# Tuning an antibody Fv against a DUF4160 protein

The target is a bacterial DUF4160 domain-containing protein.

Target sequence: MAKVLREQGFRAVVYPNDHRPAHVHVIEAESEAVFDLHCPGGPPALRENYGFSRQDLRKIETILSRQITDICERWRAIHGAA

Starting binder, numbered sequentially along its heavy and light chains: VH: EVQLQQSGAELVRAGSSVKMSCKASGYTSANIYMNWVKQRPGQGLEWIGYIRPATGRAKYNEKFKGKTTLTVDKSSSTAYMQLRSLTSEDSAVYFCARGDMSRKRLEFDYWGQGTTLTVSS VL: DIQMTQTTSSLSASLGDRVTISCRASQDVMKRVNWYQQKPDGTVKLLIYYSSKLQSGVPSRFSGSGSGTDYSLTISNLEQEDIATYFCQQSMYLPFTFGGGTKLEIK

This is the structural model for those sequences.
């Protein structure tokens, strides 16, 4: 797996075996969420949630939005433009 | 078949504590989690929290964080809920209910029969 | 917290009827709505998950639908054993929350 972000006790990762559409897994201890990235510019959108509160998910979305261009470039580096 | 067997009814005095149990049969996955739900007459259902038996870690509804402690005994496949500082507001039926995170399913697919708690003053 | 509202608290219908029980979420819960049946003896079982998926062993006369904030449970061809209280629940966000329940009686 490739970490693309670590902030405020959670990490965002891109797995080499993941498929389109572009997305990122957000992991904190026993919780996981999946956001569609909507590259190149977002906005990131929640797809799946396992154990995060609404408040946590809003924080995560804000952080992903701020760094969306860098995250999308890392997705592309791993999975290509195709 | 999964079955959840809960401990029997409890009659306790206000101010005391109680610990009730939920024993699972067919409990085989590391990603099972056990939910607890409170039902007061006329008040519907409230989620208390869940515990992951594989890790012993719990998540709580904030409303119950100071009231409840969730634990597990993996060797007996039994989950426990302790309620402290009991008041009449704690009189209710309490259910355990199972989820299976290995199938990414958060719905409660099996429920125990419920434990009735009566708190007397 | 996400509020789940079942505006109908009780409902009377005849055997063979089709009934629909509504549930509204205070915000979009992305189809993570589950339906539970509580029989008069207090036992609870899952009927529908992910808005519309039928749990194994549940009769096909039960169905669910909805998206966004509006969800419903439909019981076709009502039978005597369907006397129960029906609860919706959202499982998208912690804390999980339930509707107030709809008690179904048969005339």
């Amino acid at each position: 797996m490739a970490k693309v972000l670590r902030e405020q006790g959670f990490r965002a990762v891109v797995y080499p075996n993941d498929h389109r559409p572009a997305h990122v897994h957000v992991i904190e201890a026993e919780s996981e969420a999946v956001f569609d990235l909507h590259c190149p510019g977002g906005p990131p959108a929640l797809r799946e949630n396992y154990g995060f509160s609404r408040q946590d998910l809003r924080k995560i979305e804000t952080i992903l939005s701020r760094q969306i261009t860098d995250i999308c470039e890392r997705w592309r580096a791993i999975h290509g433009a195709a | 078949e999964v079955q959840l067997q809960q401990s029997g009814a409890e009659l306790v005095r206000a101010g005391s504590s109680v610990k009730m149990s939920c024993k699972a049969s067919g409990y085989t996955s590391a990603n099972i989690y056990m939910n607890w739900v409170k039902q007061r007459p006329g008040q519907g259902l409230e989620w208390i929290g869940y515990i992951r038996p594989a890790t012993g870690r719990a998540k709580y509804n904030e409303k119950f964080k100071g009231k409840t402690t969730l634990t597990v005994d993996k060797s007996s496949s039994t989950a426990y809920m302790q309620l402290r500082s009991l008041t009449s507001e704690d009189s209710a039926v309490y259910f355990c209910a199972r989820g299976d995170m290995s199938r990414k399913r958060l719905e409660f697919d099996y429920w125990g029969q419920g434990t009735t708690l009566t708190v007397s003053s | 917290d996400i509020q789940m509202t079942q505006t109908t608290s009780s409902l009377s219908a005849s055997l063979g009827d089709r009934v629909t029980i509504s549930c509204r979420a205070s915000q979009d819960v992305m189809k993570r709505v589950n339906w539970y049946q509580q029989k008069p003896d207090g036992t609870v079982k899952l009927l529908i998950y992910y808005s519309s998926k039928l749990q194994s062993g549940v009769p096909s006369r039960f169905s669910g639908s909805g998206s966004g904030t509006d969800y419903s449970l439909t019981i076709s061809n009502l039978e005597q054993e369907d006397i129960a209280t029906y609860f919706c629940q959202q499982s998208m966000y912690l804390p999980f929350t339930f509707g107030g329940g709809t008690k179904l009686e048969i005339k």

All structures and binding changes here are computational predictions, not experimental observations.

## 1. Heavy 101 and light 30

Heavy Met101 rests against target Tyr50, and light Met30 against target Arg47. What happens to binding with tyrosine in place of Met101 and arginine in place of Met30?

Predicted binding becomes weaker, so the starting design remains the running best. No reliable pose emerges. The new arginine may repel target Arg47, but either swap could be responsible.

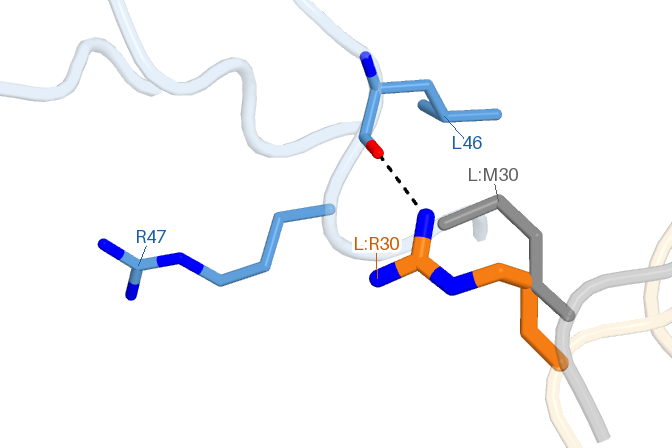
Arginine in place of light Met30 near target Leu46 and Arg47, with the old side chain gray, the new one orange and the target blue. The close-ups each come from a single predicted structure, whose polar contacts are dashed; the text goes by what most predictions agree on, which may be fewer bonds.

## 2. Heavy 57 and light 30

Heavy Arg57 lies against target Glu30, and light Met30 against target Arg47. With leucine in place of Arg57 and lysine in place of Met30, how well does the antibody bind?

Less well, the prediction says, and its placement is uncertain. Removing positive charge beside a glutamate and adding it beside an arginine could both hurt.

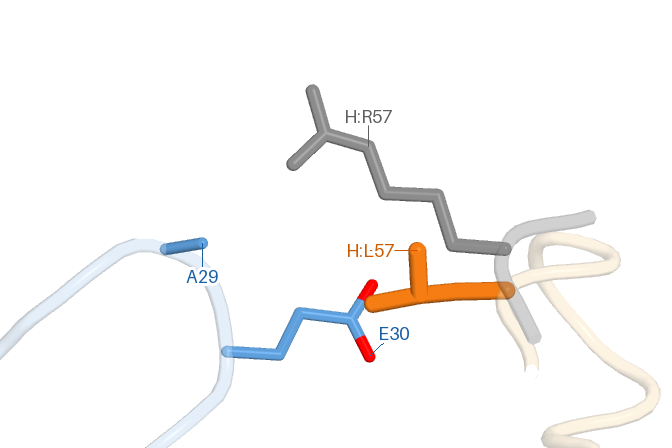
Leucine in place of heavy Arg57, near target Ala29 and Glu30.

## 3. Light 92

Light Met92 touches target Leu46, and its backbone hydrogen-bonds to target Asn49. Does arginine in place of Met92 push predicted affinity up or down?

Sharply down. There is no dependable structure to inspect, but burying a charge beside a hydrophobic leucine is probably costly.

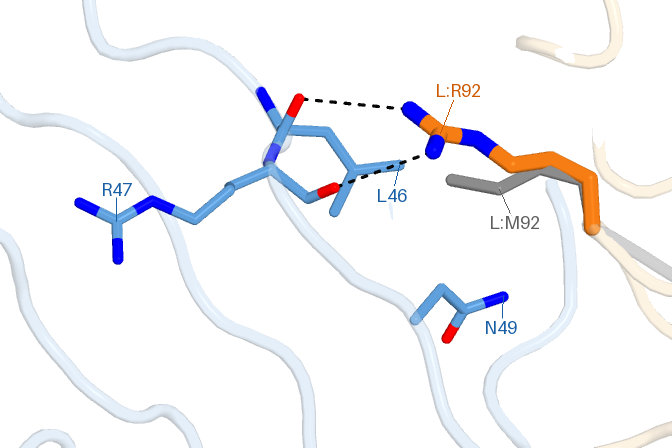
Arginine in place of light Met92, near target Leu46, Arg47 and Asn49.

## 4. Heavy 52 and light 93

Heavy Arg52 forms a salt bridge with target Glu30, while light Tyr93 nestles against target Leu46, Arg54 and Leu57. Tyrosine in place of Arg52 and arginine in place of Tyr93: keep or toss?

Toss; modelled binding worsens, and the pose is unresolved. The pair removes a charge partner and may bring like charges together at target Arg54.

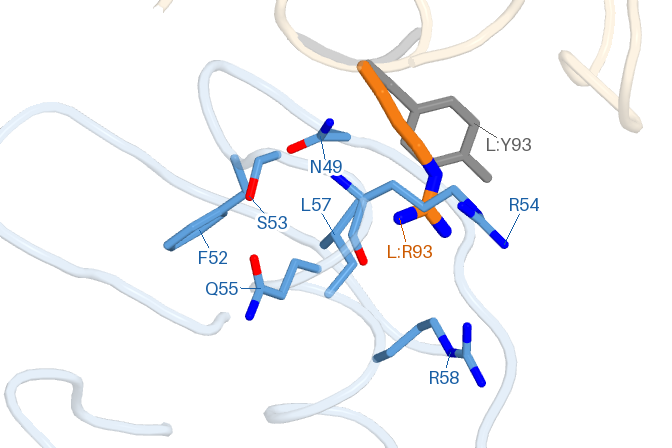
Arginine in place of light Tyr93, overlaid on the earlier pose near target Arg54, Leu57 and Arg58.

## 5. Heavy 106

Heavy Leu106 presses against target Tyr50. What is the outcome of tyrosine in place of Leu106?

A reduction in predicted binding. The new contacts are uncertain, though a rigid ring may fit poorly where the smaller leucine sits.

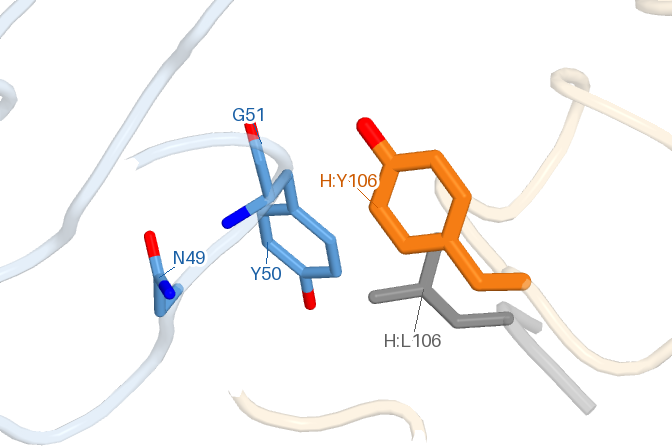
Tyrosine in place of heavy Leu106, near target Asn49, Tyr50 and Gly51.

## 6. Light 93

Light Tyr93 contacts target Leu46, Arg54 and Leu57. If your budget covers only improvements, does phenylalanine in place of Tyr93 qualify?

It doesn't; predicted binding is about flat, so tyrosine stays. Phenylalanine keeps the same contacts, suggesting that the ring matters more than the hydroxyl. Elsewhere, heavy Arg52 loses its salt bridge to target Glu30.

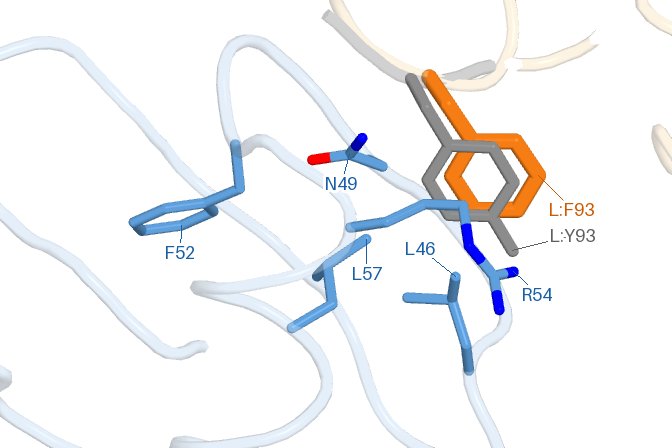
Phenylalanine in place of light Tyr93, near target Leu46, Arg54 and Leu57.

## 7. Light 92 and 94

Light Met92 meets target Leu46 and Asn49, and light Leu94 sits on target Gly51. What follows from leucine in place of Met92 and isoleucine in place of Leu94?

Predicted binding strengthens, making this the running best. Light Ile94 spans target Gly51, Phe52 and Ser53, adding a backbone-to-backbone hydrogen bond with Phe52. Light Leu92 keeps the bond to target Asn49, though neither it nor light Tyr93 now leans on target Leu46. Isoleucine's branching near the backbone may favor the new bond, but the swaps' contributions cannot be separated.

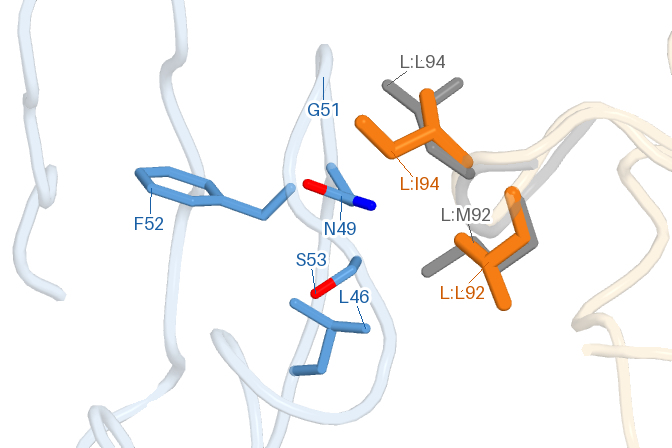
Leucine in place of light Met92 and isoleucine in place of light Leu94, near target Asn49, Gly51 and Phe52.

## 8. Light 93

Light Tyr93 now rests on target Arg54 and Leu57. With asparagine in place of Tyr93, how well is the antibody expected to bind?

Far less well, and without a trustworthy pose. A short polar side chain probably cannot replace the ring's broad packing surface.

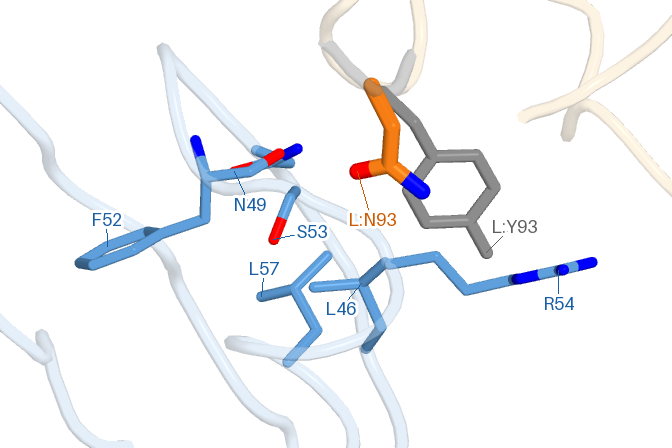
Asparagine in place of light Tyr93, overlaid on the earlier pose near target Arg54 and Leu57.

## 9. Heavy 59

Heavy Lys59 hydrogen-bonds to target Ser31 and the backbone of target Gly51. Does histidine in place of Lys59 move computed affinity up or down?

Down. Histidine only grazes target Glu30, Ser31 and Gly51, apparently lacking the reach to make lysine's bonds.

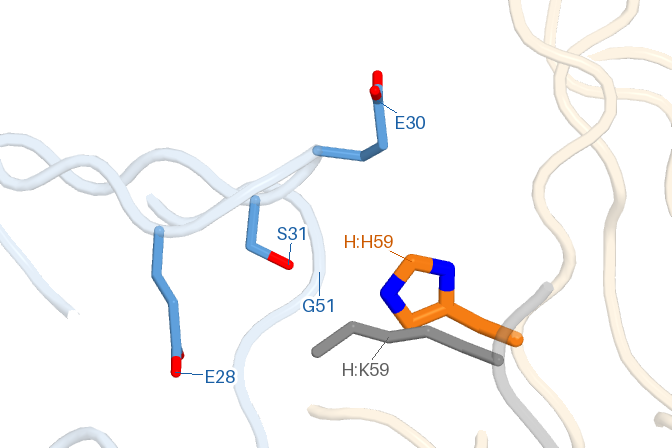
Histidine in place of heavy Lys59, near target Glu30, Ser31 and Gly51.

## 10. Light 27 and 94

Light Gln27 touches and hydrogen-bonds to target Arg54, and light Ile94 covers target Gly51 through Ser53. Asparagine in place of Gln27 and tryptophan in place of Ile94: keep or toss?

Either; predicted binding hardly changes, and the running best stands. Asparagine keeps the contact without the bond, tryptophan preserves isoleucine's interactions, and light Met30 leaves target Arg47. Light position 94 seems to have room for bulk.

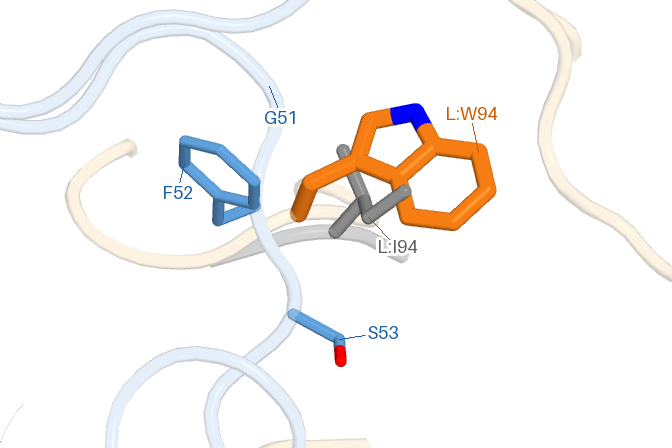
Tryptophan in place of light Ile94, near target Gly51, Phe52 and Ser53.

## 11. Heavy 50 and light 93

Heavy Tyr50 just brushes target Gly51, while light Tyr93 leans on target Arg54 and Leu57. What comes of arginine in place of heavy Tyr50 and leucine in place of light Tyr93?

A large reduction in predicted binding, with no settled pose. Leucine may be a poor substitute for a flat ring, or the added charge may be disruptive.

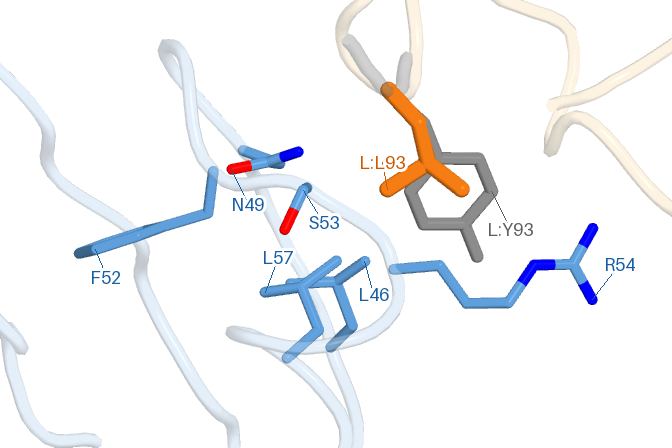
Leucine in place of light Tyr93, near target Arg54 and Leu57.

## 12. Light 92 and 94

Light Leu92 bonds through its backbone to target Asn49, and light Ile94 lies along target Gly51 through Ser53. Do phenylalanine in place of Leu92 and tyrosine in place of Ile94 earn a share of your budget?

They don't; predicted binding falls steeply, and the complex becomes uncertain. Since light position 94 accepts tryptophan in design 10, crowding at 92 is the likelier cause, though unproven.

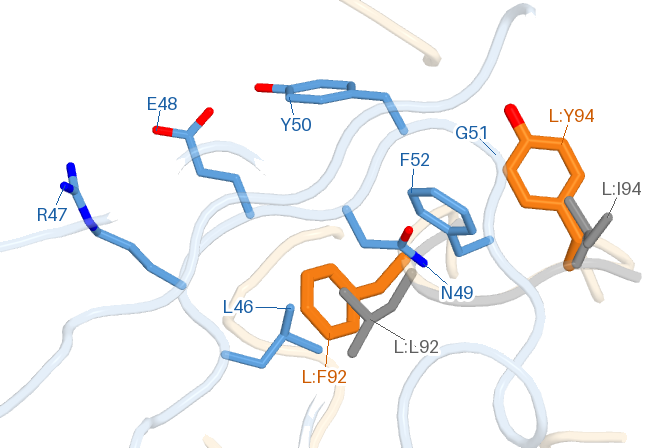
Phenylalanine in place of light Leu92 and tyrosine in place of light Ile94, near target Leu46 through Phe52.

## 13. Heavy 55 and light 94

In the running best, heavy Thr55 scarcely reaches target Glu30, and light Ile94 contacts target Gly51 through Ser53. What is the consequence of asparagine in place of Thr55 and valine in place of Ile94?

Modelled binding becomes stronger, and both swaps join the running best. Asparagine hydrogen-bonds to target Glu30. Valine covers only target Gly51 but retains the backbone bond to target Phe52. The added polar contact plausibly outweighs the lost packing, though either swap may contribute.

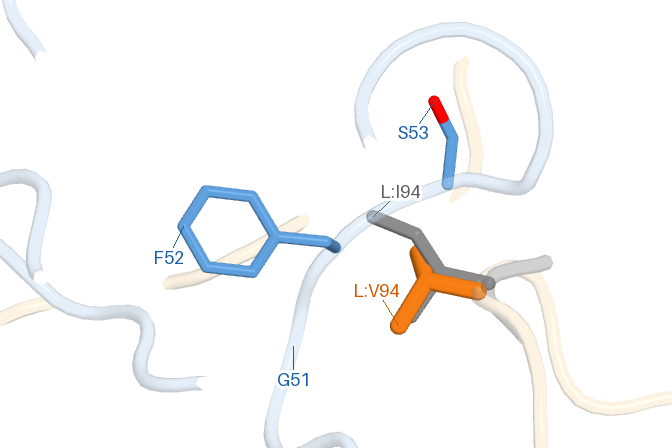
Valine in place of light Ile94, near target Gly51, Phe52 and Ser53.

## 14. Heavy 55 and light 94

Heavy Asn55 bonds to target Glu30, and light Val94 meets target Gly51 and Phe52. With tyrosine in place of Asn55 and serine in place of Val94, how well does the antibody bind?

Far less well, by prediction. Tyrosine finds no stable contact, and serine keeps the backbone bond without the packing. Heavy Lys59 loses its bond to target Ser31. These losses seem to outweigh a new salt bridge between heavy Arg57 and target Glu30.

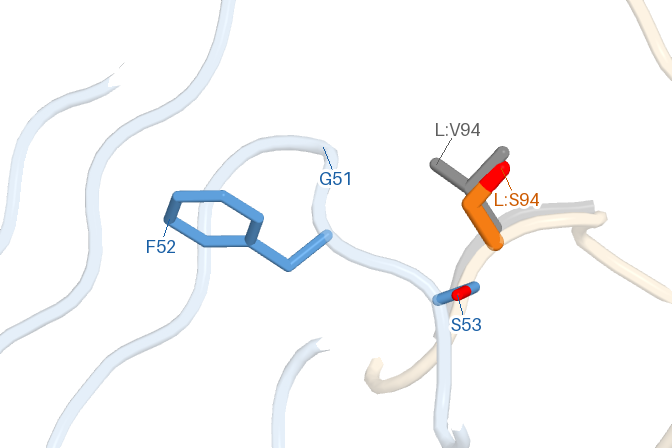
Serine in place of light Val94, near target Gly51, Phe52 and Ser53.

## 15. Heavy 104

Heavy Lys104 lies against target Tyr50. Would you expect phenylalanine in place of Lys104 to push affinity up or down?

The prediction is far down. The ring merely skims target Glu48 and Tyr50. A flexible, positive side chain likely suits this partly acidic surface better.

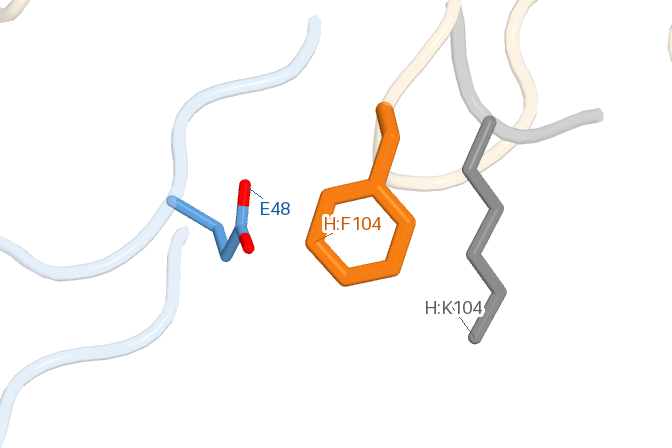
Phenylalanine in place of heavy Lys104 near target Glu48, with the old binder overlaid on the new pose.

## 16. Heavy 99

Heavy Gly99 has no lasting contact with the target. Histidine in place of Gly99: keep or toss?

Keep; predicted binding improves, and this becomes the running best. Histidine makes no consistent target contact either, but heavy Lys104 gains a salt bridge to target Glu32. Replacing flexible glycine may reshape or steady the loop that carries the lysine.

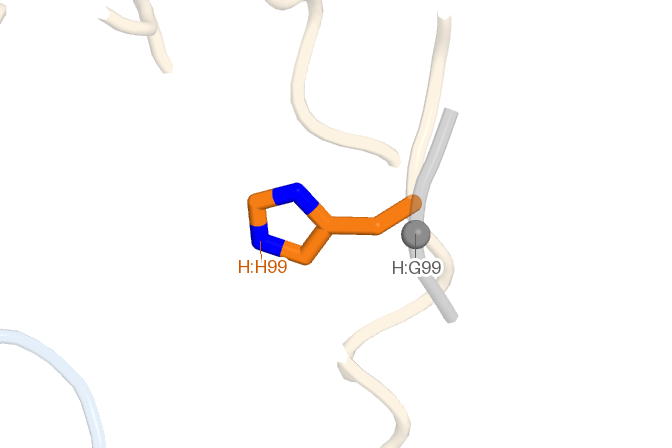
Histidine in place of heavy Gly99, with no target residue close enough to draw.

## 17. Heavy 33 and 52

Target Glu30 takes a hydrogen bond from heavy Tyr33 and a salt bridge from heavy Arg52. What results from threonine in place of Tyr33 and methionine in place of Arg52?

A large reduction in computed binding, with no convincing pose. Threonine is short and methionine uncharged, so the glutamate probably loses both partners.

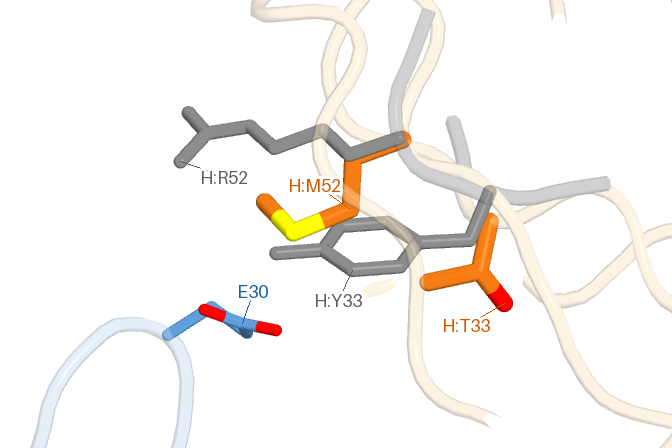
Threonine in place of heavy Tyr33 and methionine in place of heavy Arg52, near target Glu30.

## 18. Light 92 and 94

Light Leu92 bonds to target Asn49, while light Val94 touches target Gly51 and bonds to target Phe52. On an improvements-only budget, do asparagine in place of Leu92 and isoleucine in place of Val94 qualify?

They don't; predicted binding goes down. Asparagine keeps its backbone bond, while isoleucine spans target Gly51 through Ser53 without one. Light Arg32 trades its bonds to target Arg47 and Glu48 for contacts with target Tyr50, and heavy Lys59 stops packing against target Gly51. Isoleucine serves well in design 7, which casts suspicion on asparagine, though both may contribute.

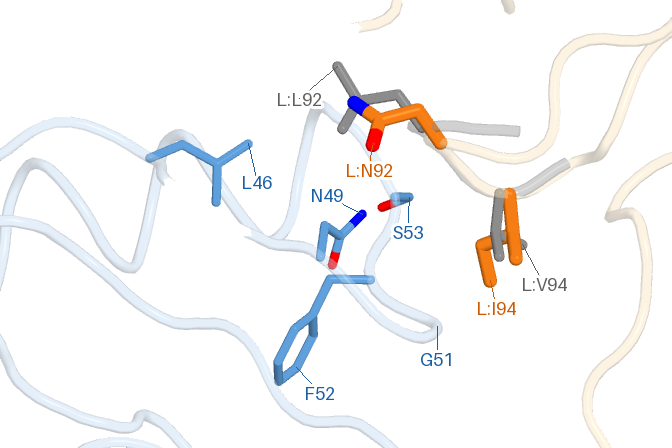
Asparagine in place of light Leu92 and isoleucine in place of light Val94, near target Asn49, Gly51 and Phe52.

## What the predictions favor

Design 16 is the overall best, predicted to bind far better than the start, with a confidently modelled interface. It carries forward heavy Asn55 and His99 and light Leu92 and Val94.

Final sequence: VH: EVQLQQSGAELVRAGSSVKMSCKASGYTSANIYMNWVKQRPGQGLEWIGYIRPANGRAKYNEKFKGKTTLTVDKSSSTAYMQLRSLTSEDSAVYFCARHDMSRKRLEFDYWGQGTTLTVSS VL: DIQMTQTTSSLSASLGDRVTISCRASQDVMKRVNWYQQKPDGTVKLLIYYSSKLQSGVPSRFSGSGSGTDYSLTISNLEQEDIATYFCQQSLYVPFTFGGGTKLEIK

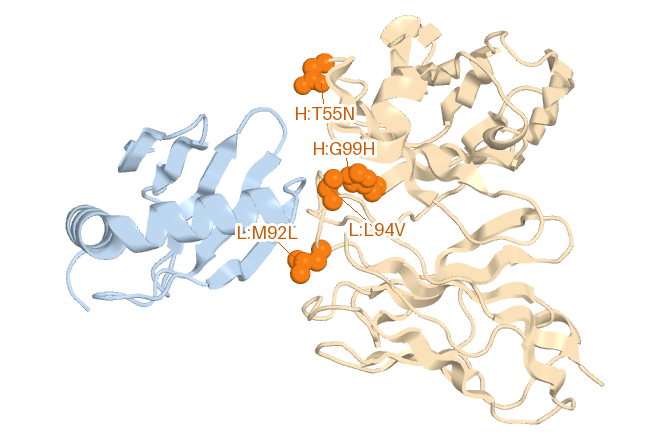
The final complex, with the target pale blue, the binder pale orange and the changed side chains as orange spheres.

On the heavy chain, the predictions favor hydrogen-bond donors and positive charge around target Glu30, supplied by Tyr33, Arg52 and Asn55. They prefer long lysines at heavy 59, reaching target Ser31 and Gly51, and at heavy 104, reaching target Glu32 with apparently indirect help from heavy His99. Nonaromatic, hydrophobic heavy Met101 and Leu106 cushion target Tyr50.

On the light chain, they favor a medium-sized hydrophobic residue at 92, an aromatic ring at 93 against target Arg54 and Leu57, and a hydrophobic residue such as valine at 94, covering target Gly51 while its backbone bonds to target Phe52.

They disfavor arginine at light 92, losing the ring at light 93, and rings at heavy 59, 104 or 106. Less certainly, since these swaps come only in pairs, they also disfavor positive charge at light 30, a ring or polar group at light 92, serine at light 94, and stripping target Glu30 of its partners.